Engineer: The target is a type II toxin-antitoxin system VapC family toxin from Prosthecobacter sp.

Target sequence: MSLTIDGSVWIAAADATDKFHQPSRDLLRKIVAAGIAVIQPAFGSTEVACALARRLRDGVQGQQLTRSLMNRMVTSEIAMDTAFLNEAENIGTSQFLRGADALYATVARQSQSPLVSWDNEHLQRADGITPIDWLAANP

Starting minibinder: SRRRRRRRRAAMERFRRIVQELLRELSSAGNPAEQQEVIDRFDPEEIRELMERLRDEDDEDEEDREETDRYYQIFLLLML

Predicted complex (target, then binder):
């Protein structure tokens, strides 16, 4: 079993003030406990590191937290070579996705994994599912 | 009082150092076995007790409570 998760889940899990903090942590706990493979575009680490650096107001801590999480929990980061980007363009334009969202949608489709996200664009346009709904479907 | 504040600052510095050490070591660990060795060197109950002591001393200062909670949540996330 594998999942594609986006930056919204990582960021919420790392920020205790986020309203999705606890369900994001619950998802990550399930992933670790069940040994679920996590697959994401290589861009994902950049997105999360930058977001956490801003939330923590600490660039070093933001990078270290991101690397620690990704090293433990991410099975594969998909390289964004020309072939991948061409497919992401096709998927993104057909689904009217923003560019970054198309990267995650492409990985989810290529890996045949659910796209788990809090991001409305992924939920509305890329067949995404929230951590809460995914956890309810996968006890 | 000034004495309580100084003791609290020292305890918070120790708490920050513990979490920062865990962050640094996990970010450098290249495989699951190395990651588990890092995790095994940290005692979650000792960290919980330190956090609870800091929270008891923070109850009048919202910024101190927020900092303590932030570091504890980072710790809990890293120890999943």
């Amino acid at each position: 079993m594998s999942l594609t998760i986006d930056g919204s889940v990582w960021i919420a899990a790392a920020d205790a003030t986020d309203k999705f903090h606890q369900p994001s942590r619950d998802l990550l706990r399930k992933i670790v406990a069940a040994g679920i493979a996590v697959i994401q575009p290589a861009f994902g680490s950049t997105e999360v590191a930058c977001a956490l650096a801003r939330r923590l107001r600490d660039g070093v801590q933001g990078q270290q937290l991101t690397r620690s999480l990704m090293n433990r929990m991410v099975t594969s980061e998909i390289a964004m070579d020309t072939a991948f980007l061409n497919e992401a363009e096709n998927i993104g334009t057909s689904q009217f996705l923003r560019g970054a969202d198309a990267l995650y949608a492409t990985v989810a489709r290529q890996s045949q994994s659910p796209l788990v996200s809090w991001d409305n664009e992924h939920l509305q346009r890329a067949d995404g599912i929230t951590p809460i709904d995914w956890l309810a479907a996968n006890p | 009082s000034r004495r309580r504040r100084r003791r609290r600052r020292a305890a918070m510095e120790r708490f920050r150092r513990i979490v920062q050490e865990l962050l640094r070591e996990l970010s450098s660990a290249g495989n699951p076995a190395e990651q588990q060795e890092v995790i095994d060197r940290f005692d979650p109950e000792e960290i919980r007790e330190l956090m609870e002591r800091l929270r008891d001393e923070d109850d009048e200062d919202e910024e101190d409570r927020e900092e303590t909670d932030r570091y504890y949540q980072i710790f809990l996330l890293l120890m999943l």

All structures and binding outcomes here are computed, not measured.

What does I74Q/L78Y do? In the binder's fourth helix, I74 and L78 both rest against target L65, and L78's backbone hydrogen-bonds to target R72.

Analyst: Predicted binding is weaker, with no reliable placement of the binder. A polar glutamine or bulky tyrosine may suit the greasy L65 poorly, but their effects can't be separated.

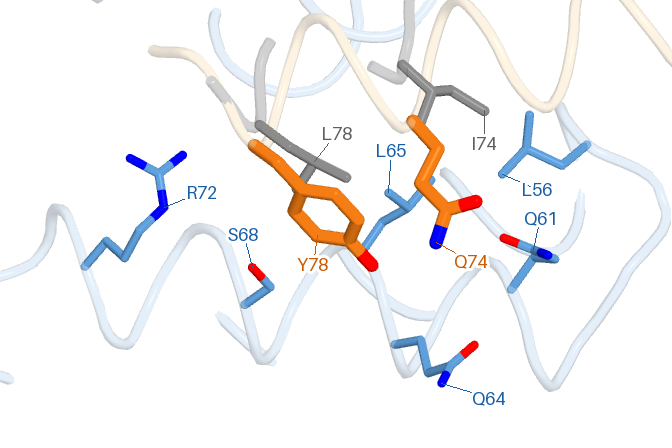
Substitutions I74Q/L78Y near target L65 and R72, with old side chains gray, new ones orange and target residues blue. Only one of the repeated predictions is pictured each time, with dashes for its possible hydrogen bonds; some don't hold up in repeat predictions, and the text doesn't count them.

Engineer: And L77V? That binder leucine, in the same helix, touches target A13, A14 and L69.

Analyst: It weakens predicted binding and leaves the pose uncertain. In this design, the shorter valine may not reach far enough into that nonpolar patch.

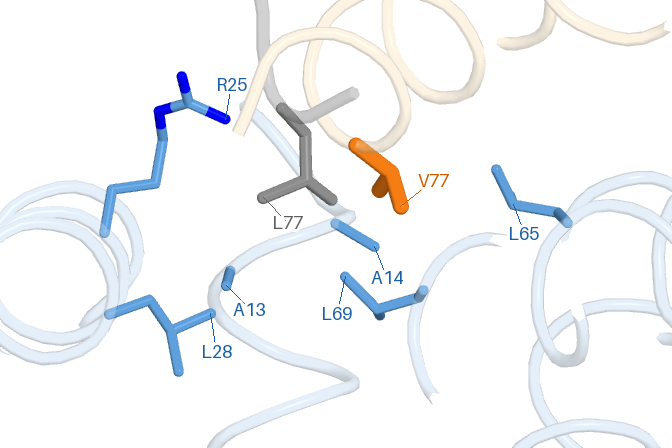
L77V with target A13, A14 and L69.

Engineer: What about L23Y/L78I? Binder L23, in the first helix, lies against target Q61, Q64 and L65, while L78 meets L65 and R72.

Analyst: Predicted binding is weaker, and no dependable pose emerges. Both replacements stay largely hydrophobic, so shape may matter around target L65.

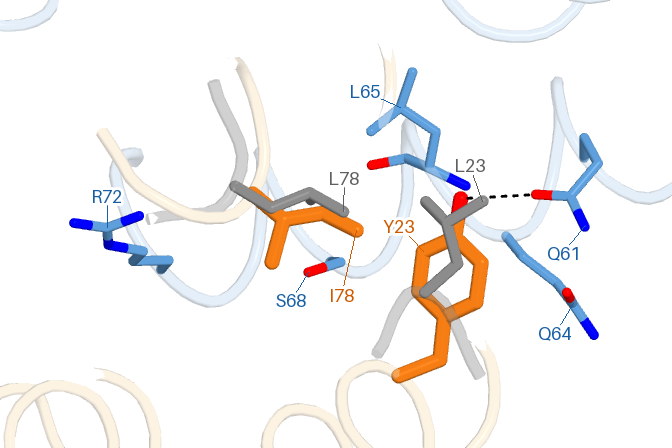
L23Y/L78I beside target Q61, Q64, L65 and R72.

Engineer: How does Q73M fare? Binder Q73, in the fourth helix, touches target A16 and hydrogen-bonds to H21.

Analyst: Predicted binding is stronger, making this the best design so far. Methionine settles against target A14, R55 and L56, where its flexible, nonpolar chain probably fits better. Binder E66 also gains a salt bridge to target R57, and binder R70 a hydrogen bond to target L56's backbone, though the first helix loses some contacts.

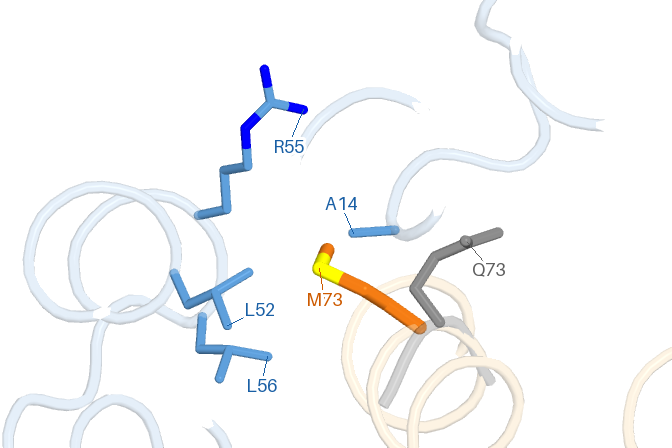
Q73M near target A14, R55 and L56, with the old binder overlaid on the new pose.

Engineer: On that design, what does L76R do? Binder L76 leans on target R25 and hydrogen-bonds to it through the backbone.

Analyst: It strengthens predicted binding and is carried forward. Arginine keeps both interactions and adds a hydrogen bond to target H21, which may outweigh having its positive charge near R25. Binder L80 also picks up target M73.

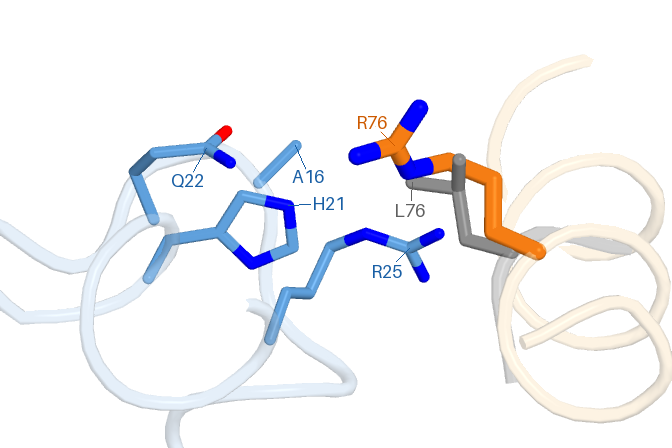
L76R beside target H21 and R25.

Engineer: And L80K? The binder's terminal leucine nestles against target L28, R29 and M73.

Analyst: Predicted binding is far weaker, without a trustworthy pose. Lysine probably puts an unwelcome charge on a hydrophobic spot, next to an already positive arginine.

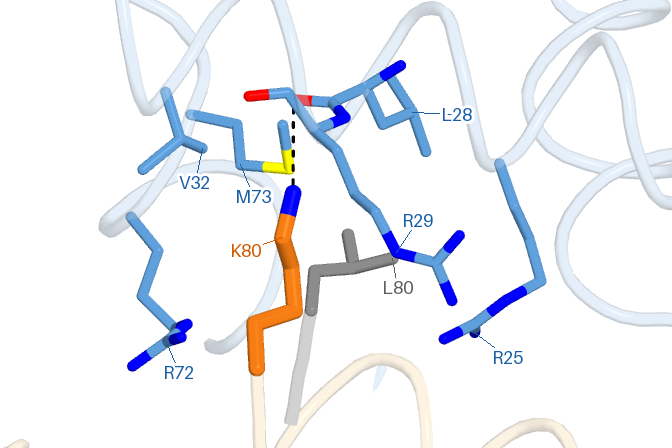
L80K with target L28, R29 and M73.

Engineer: What happens with R70Y/M73V? Binder R70 contacts target L56, close to the like-charged R57, and binder M73 contacts target A14 and R55.

Analyst: This variant has much weaker predicted binding and can't be placed confidently. Both positions lose long, flexible side chains, and either loss could be responsible.

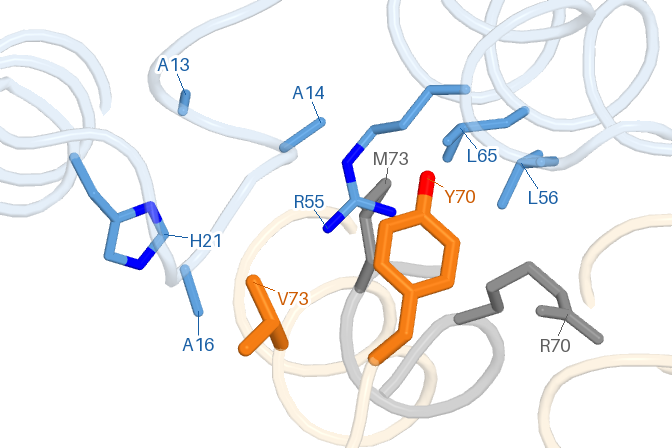
R70Y/M73V near target A14, R55 and L56.

Engineer: And M73S/L77F? Binder M73 lies on target A14 and R55, and binder L77 on target A13, A14, L65 and L69.

Analyst: Predicted binding falls sharply, and the pose is unresolved. Serine may leave a gap, or phenylalanine may crowd the patch.

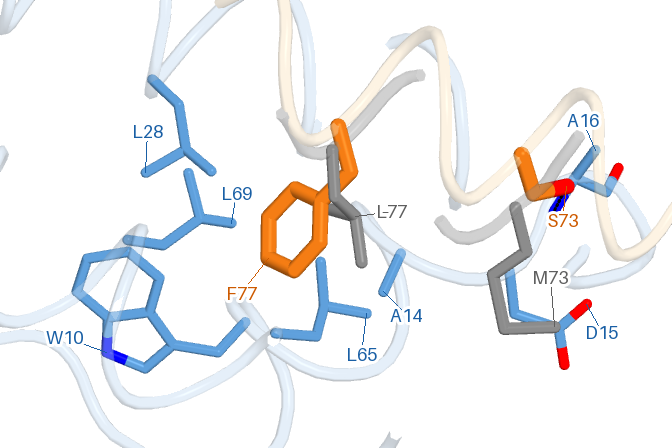
M73S/L77F around target A14, L65 and L69.

Engineer: What about L23R/R76M? Binder L23 covers target Q61, Q64 and L65, while binder R76 engages target H21 and R25.

Analyst: Predicted binding is far weaker. R23 hydrogen-bonds to target Q61 but gives up leucine's packing, and M76 holds R25 but loses the H21 bond. Both losses could contribute.

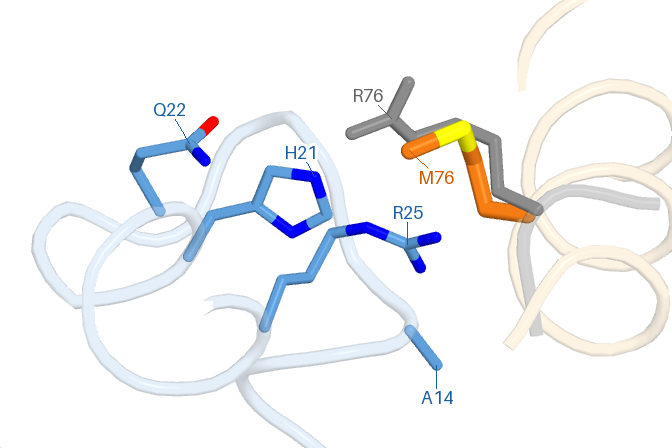
R76M beside target H21 and R25.

Engineer: How about L26M/E60D? Binder L26, in the first helix, only grazes target S68 and R72, and E60, in a binder loop, has no lasting contact.

Analyst: Predicted binding is stronger, so this becomes the best design so far. Neither position changes its own contacts, but binder Q35 gains hydrogen bonds to the backbone of target S68 and R72, and binder L80's backbone bonds to R72. The effect looks indirect, and neither substitution can be credited alone.

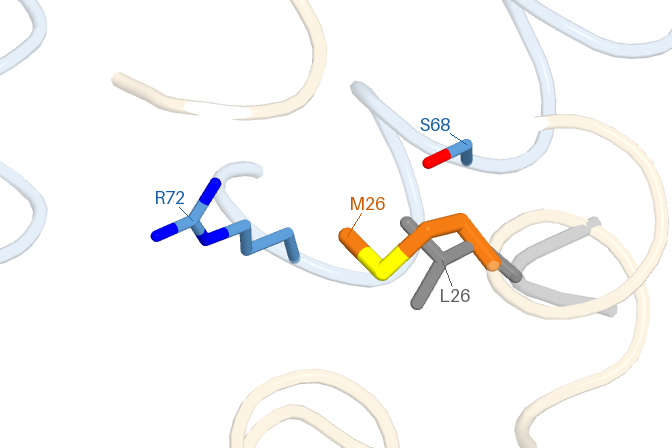
L26M near target S68 and R72.

Engineer: What does G30P do? This glycine, in the loop after the binder's first helix, has no persistent contact with the target.

Analyst: Predicted binding is essentially unchanged, so it isn't kept. Proline brushes target N71 and binder A29's backbone bonds to that residue, but binder Q35 loses its bond to target R72. These changes may cancel.

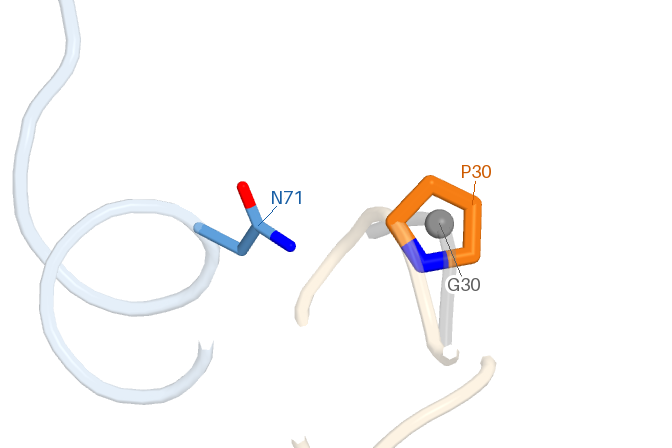
G30P beside target N71.

Engineer: And L23Y/R70L? Binder L23 sits on target Q61, Q64 and L65, while binder R70 rests on target L56 and hydrogen-bonds to its backbone.

Analyst: Much weaker binding is predicted, with no convincing pose. Leucine's side chain can't make that hydrogen bond, and tyrosine may be too bulky at 23, though neither is isolated here.

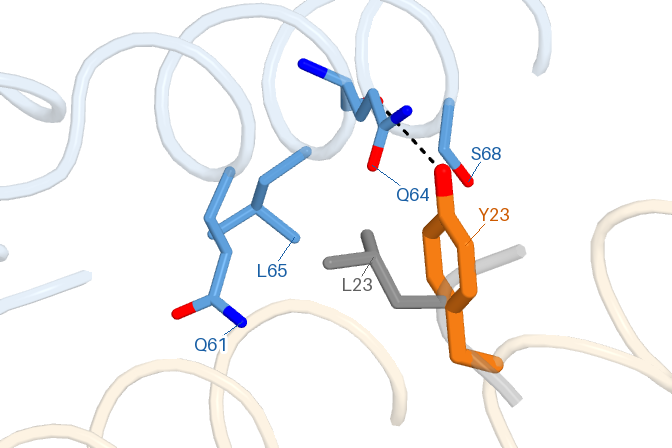
L23Y with target Q61, Q64 and L65.

Engineer: What about M26L/E66Q? Binder M26 skims target S68 and R72, and binder E66, in the fourth helix, forms a salt bridge with target R57.

Analyst: Predicted binding is weaker. Neutral glutamine loses the salt bridge, while the restored leucine remains peripheral. Binder L23, S27 and Q35 also shed contacts, so the bridge need not be the cause.

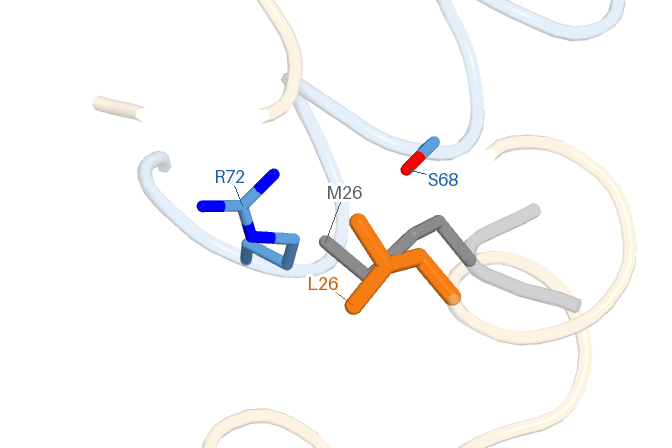
M26L near target S68 and R72.

Engineer: What does L23K do alone, replacing the binder leucine against target Q61, Q64 and L65?

Analyst: It makes predicted binding far weaker. Lysine hydrogen-bonds to target Q64, but leucine's packing disappears and binder Q35 loses its bonds to target S68 and R72. A polar contact seems a poor substitute for a snug hydrophobic fit here.

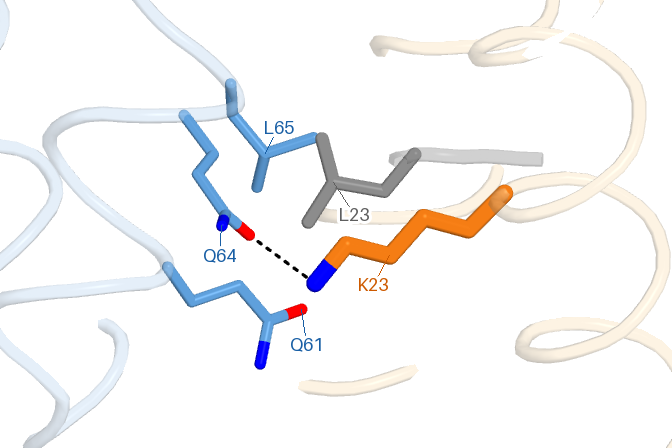
L23K beside target Q61, Q64 and L65.

Engineer: And I18K/G30P? Neither I18, in the binder's first helix, nor its loop residue G30 steadily touches the target.

Analyst: Predicted binding is stronger, and both substitutions carry forward. P30 again brushes target N71, and binder A29 bonds to it. Lost contacts include binder E66's salt bridge, which therefore seems dispensable. Since G30P alone made no difference, I18K appears to matter, alone or with the proline. It makes no steady contact, so the interface doesn't explain why.

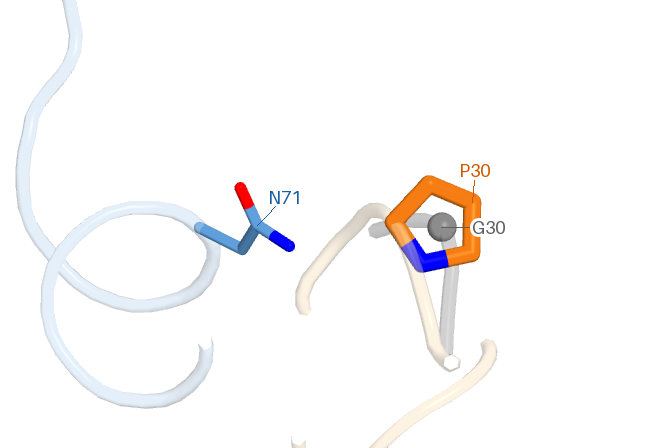
G30P next to target N71.

Engineer: How does L77V fare on this design, where binder L77 touches target A13, A14 and L65?

Analyst: Predicted binding stays about level, and leucine is retained. Valine keeps A14 and L65, and binder I74 regains target L65, while binder L80 loses target L28 and M73. This substitution hurt the starting design, so the improved surroundings may now compensate for the shorter side chain.

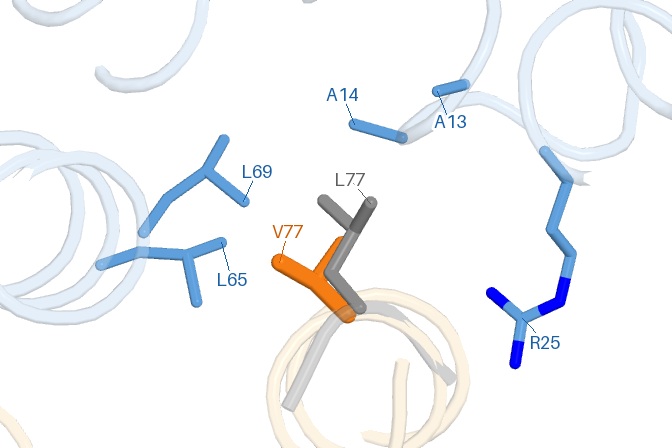
L77V with target A13, A14 and L65.

Engineer: What about P32A? That proline, in the binder's second helix, rests against target R72.

Analyst: There is no real change in predicted binding, and proline stays. Alanine only lightly touches target N71 and R72, suggesting that proline's packing contributes little.

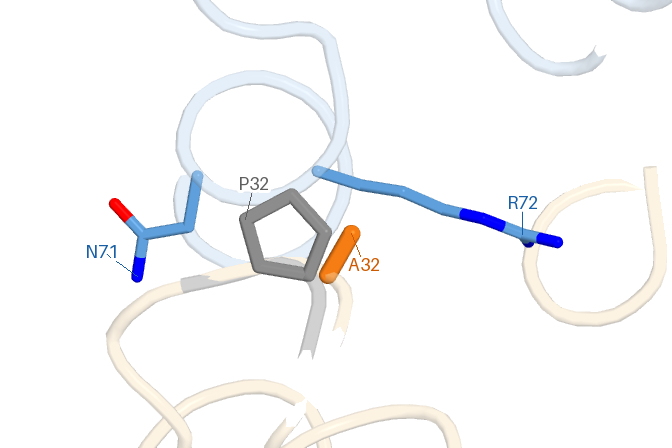
P32A near target N71 and R72.

Engineer: And S27G? Binder S27, in the first helix, contacts target Q64.

Analyst: Predicted binding is weaker, so serine stays. Glycine merely grazes target S68, binder A29 loses its bond to target N71, and binder P32 comes off target R72. Glycine's flexibility may loosen the helix and the loop beyond it.

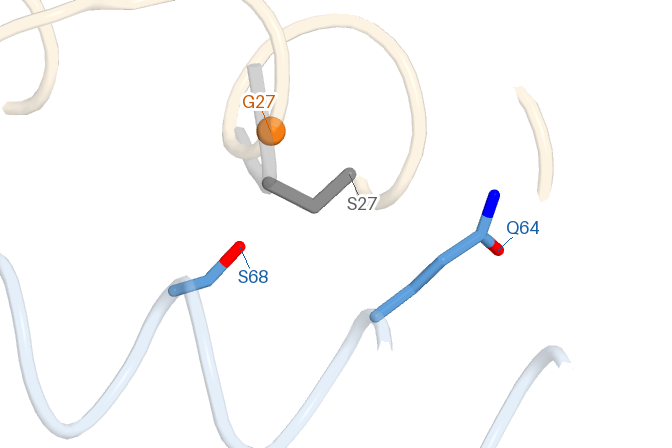
S27G beside target Q64 and S68.

Engineer: Which design is best overall?

Analyst: The one carrying I18K/L26M/G30P/E60D/Q73M/L76R. Its predicted binding is far stronger than the starting design's, and its interface is modelled with confidence.

Its sequence is: SRRRRRRRRAAMERFRRKVQELLREMSSAPNPAEQQEVIDRFDPEEIRELMERLRDEDDDDEEDREETDRYYMIFRLLML

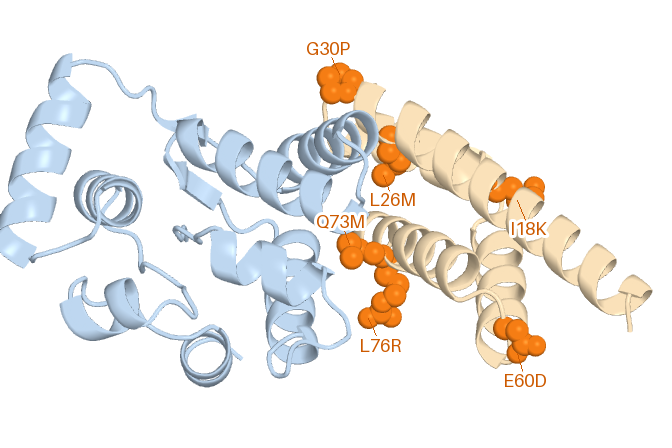
The final complex, with the target pale blue, the binder pale orange and side chains that differ from the start as orange spheres.

Engineer: What does this target want from a binder?

Analyst: The predictions favor hydrophobic packing bordered by hydrogen bonds. The binder's fourth helix and tail supply much of it: methionine at 73 against target A14 and L56, aliphatic side chains at 74, 77 and 78 around target A13, A14, L56 and L65, and leucine at 80 on target L28 and M73. From the first helix, leucine at 23 covers target Q61, Q64 and L65.

At the edges, they favor arginine at binder 76, reaching target H21. The best design also keeps binder R70 and Q35, which bond to the target's backbone at L56 and S68.

They argue most clearly against lysine at binder 23 or 80 and glycine at 27. Aromatic replacements at 23, 70, 77 and 78 also fare poorly, though only ever alongside another substitution. Valine at 77 is tolerated in the improved design but not the starting one, so a substitution is best judged together with the rest of the binder.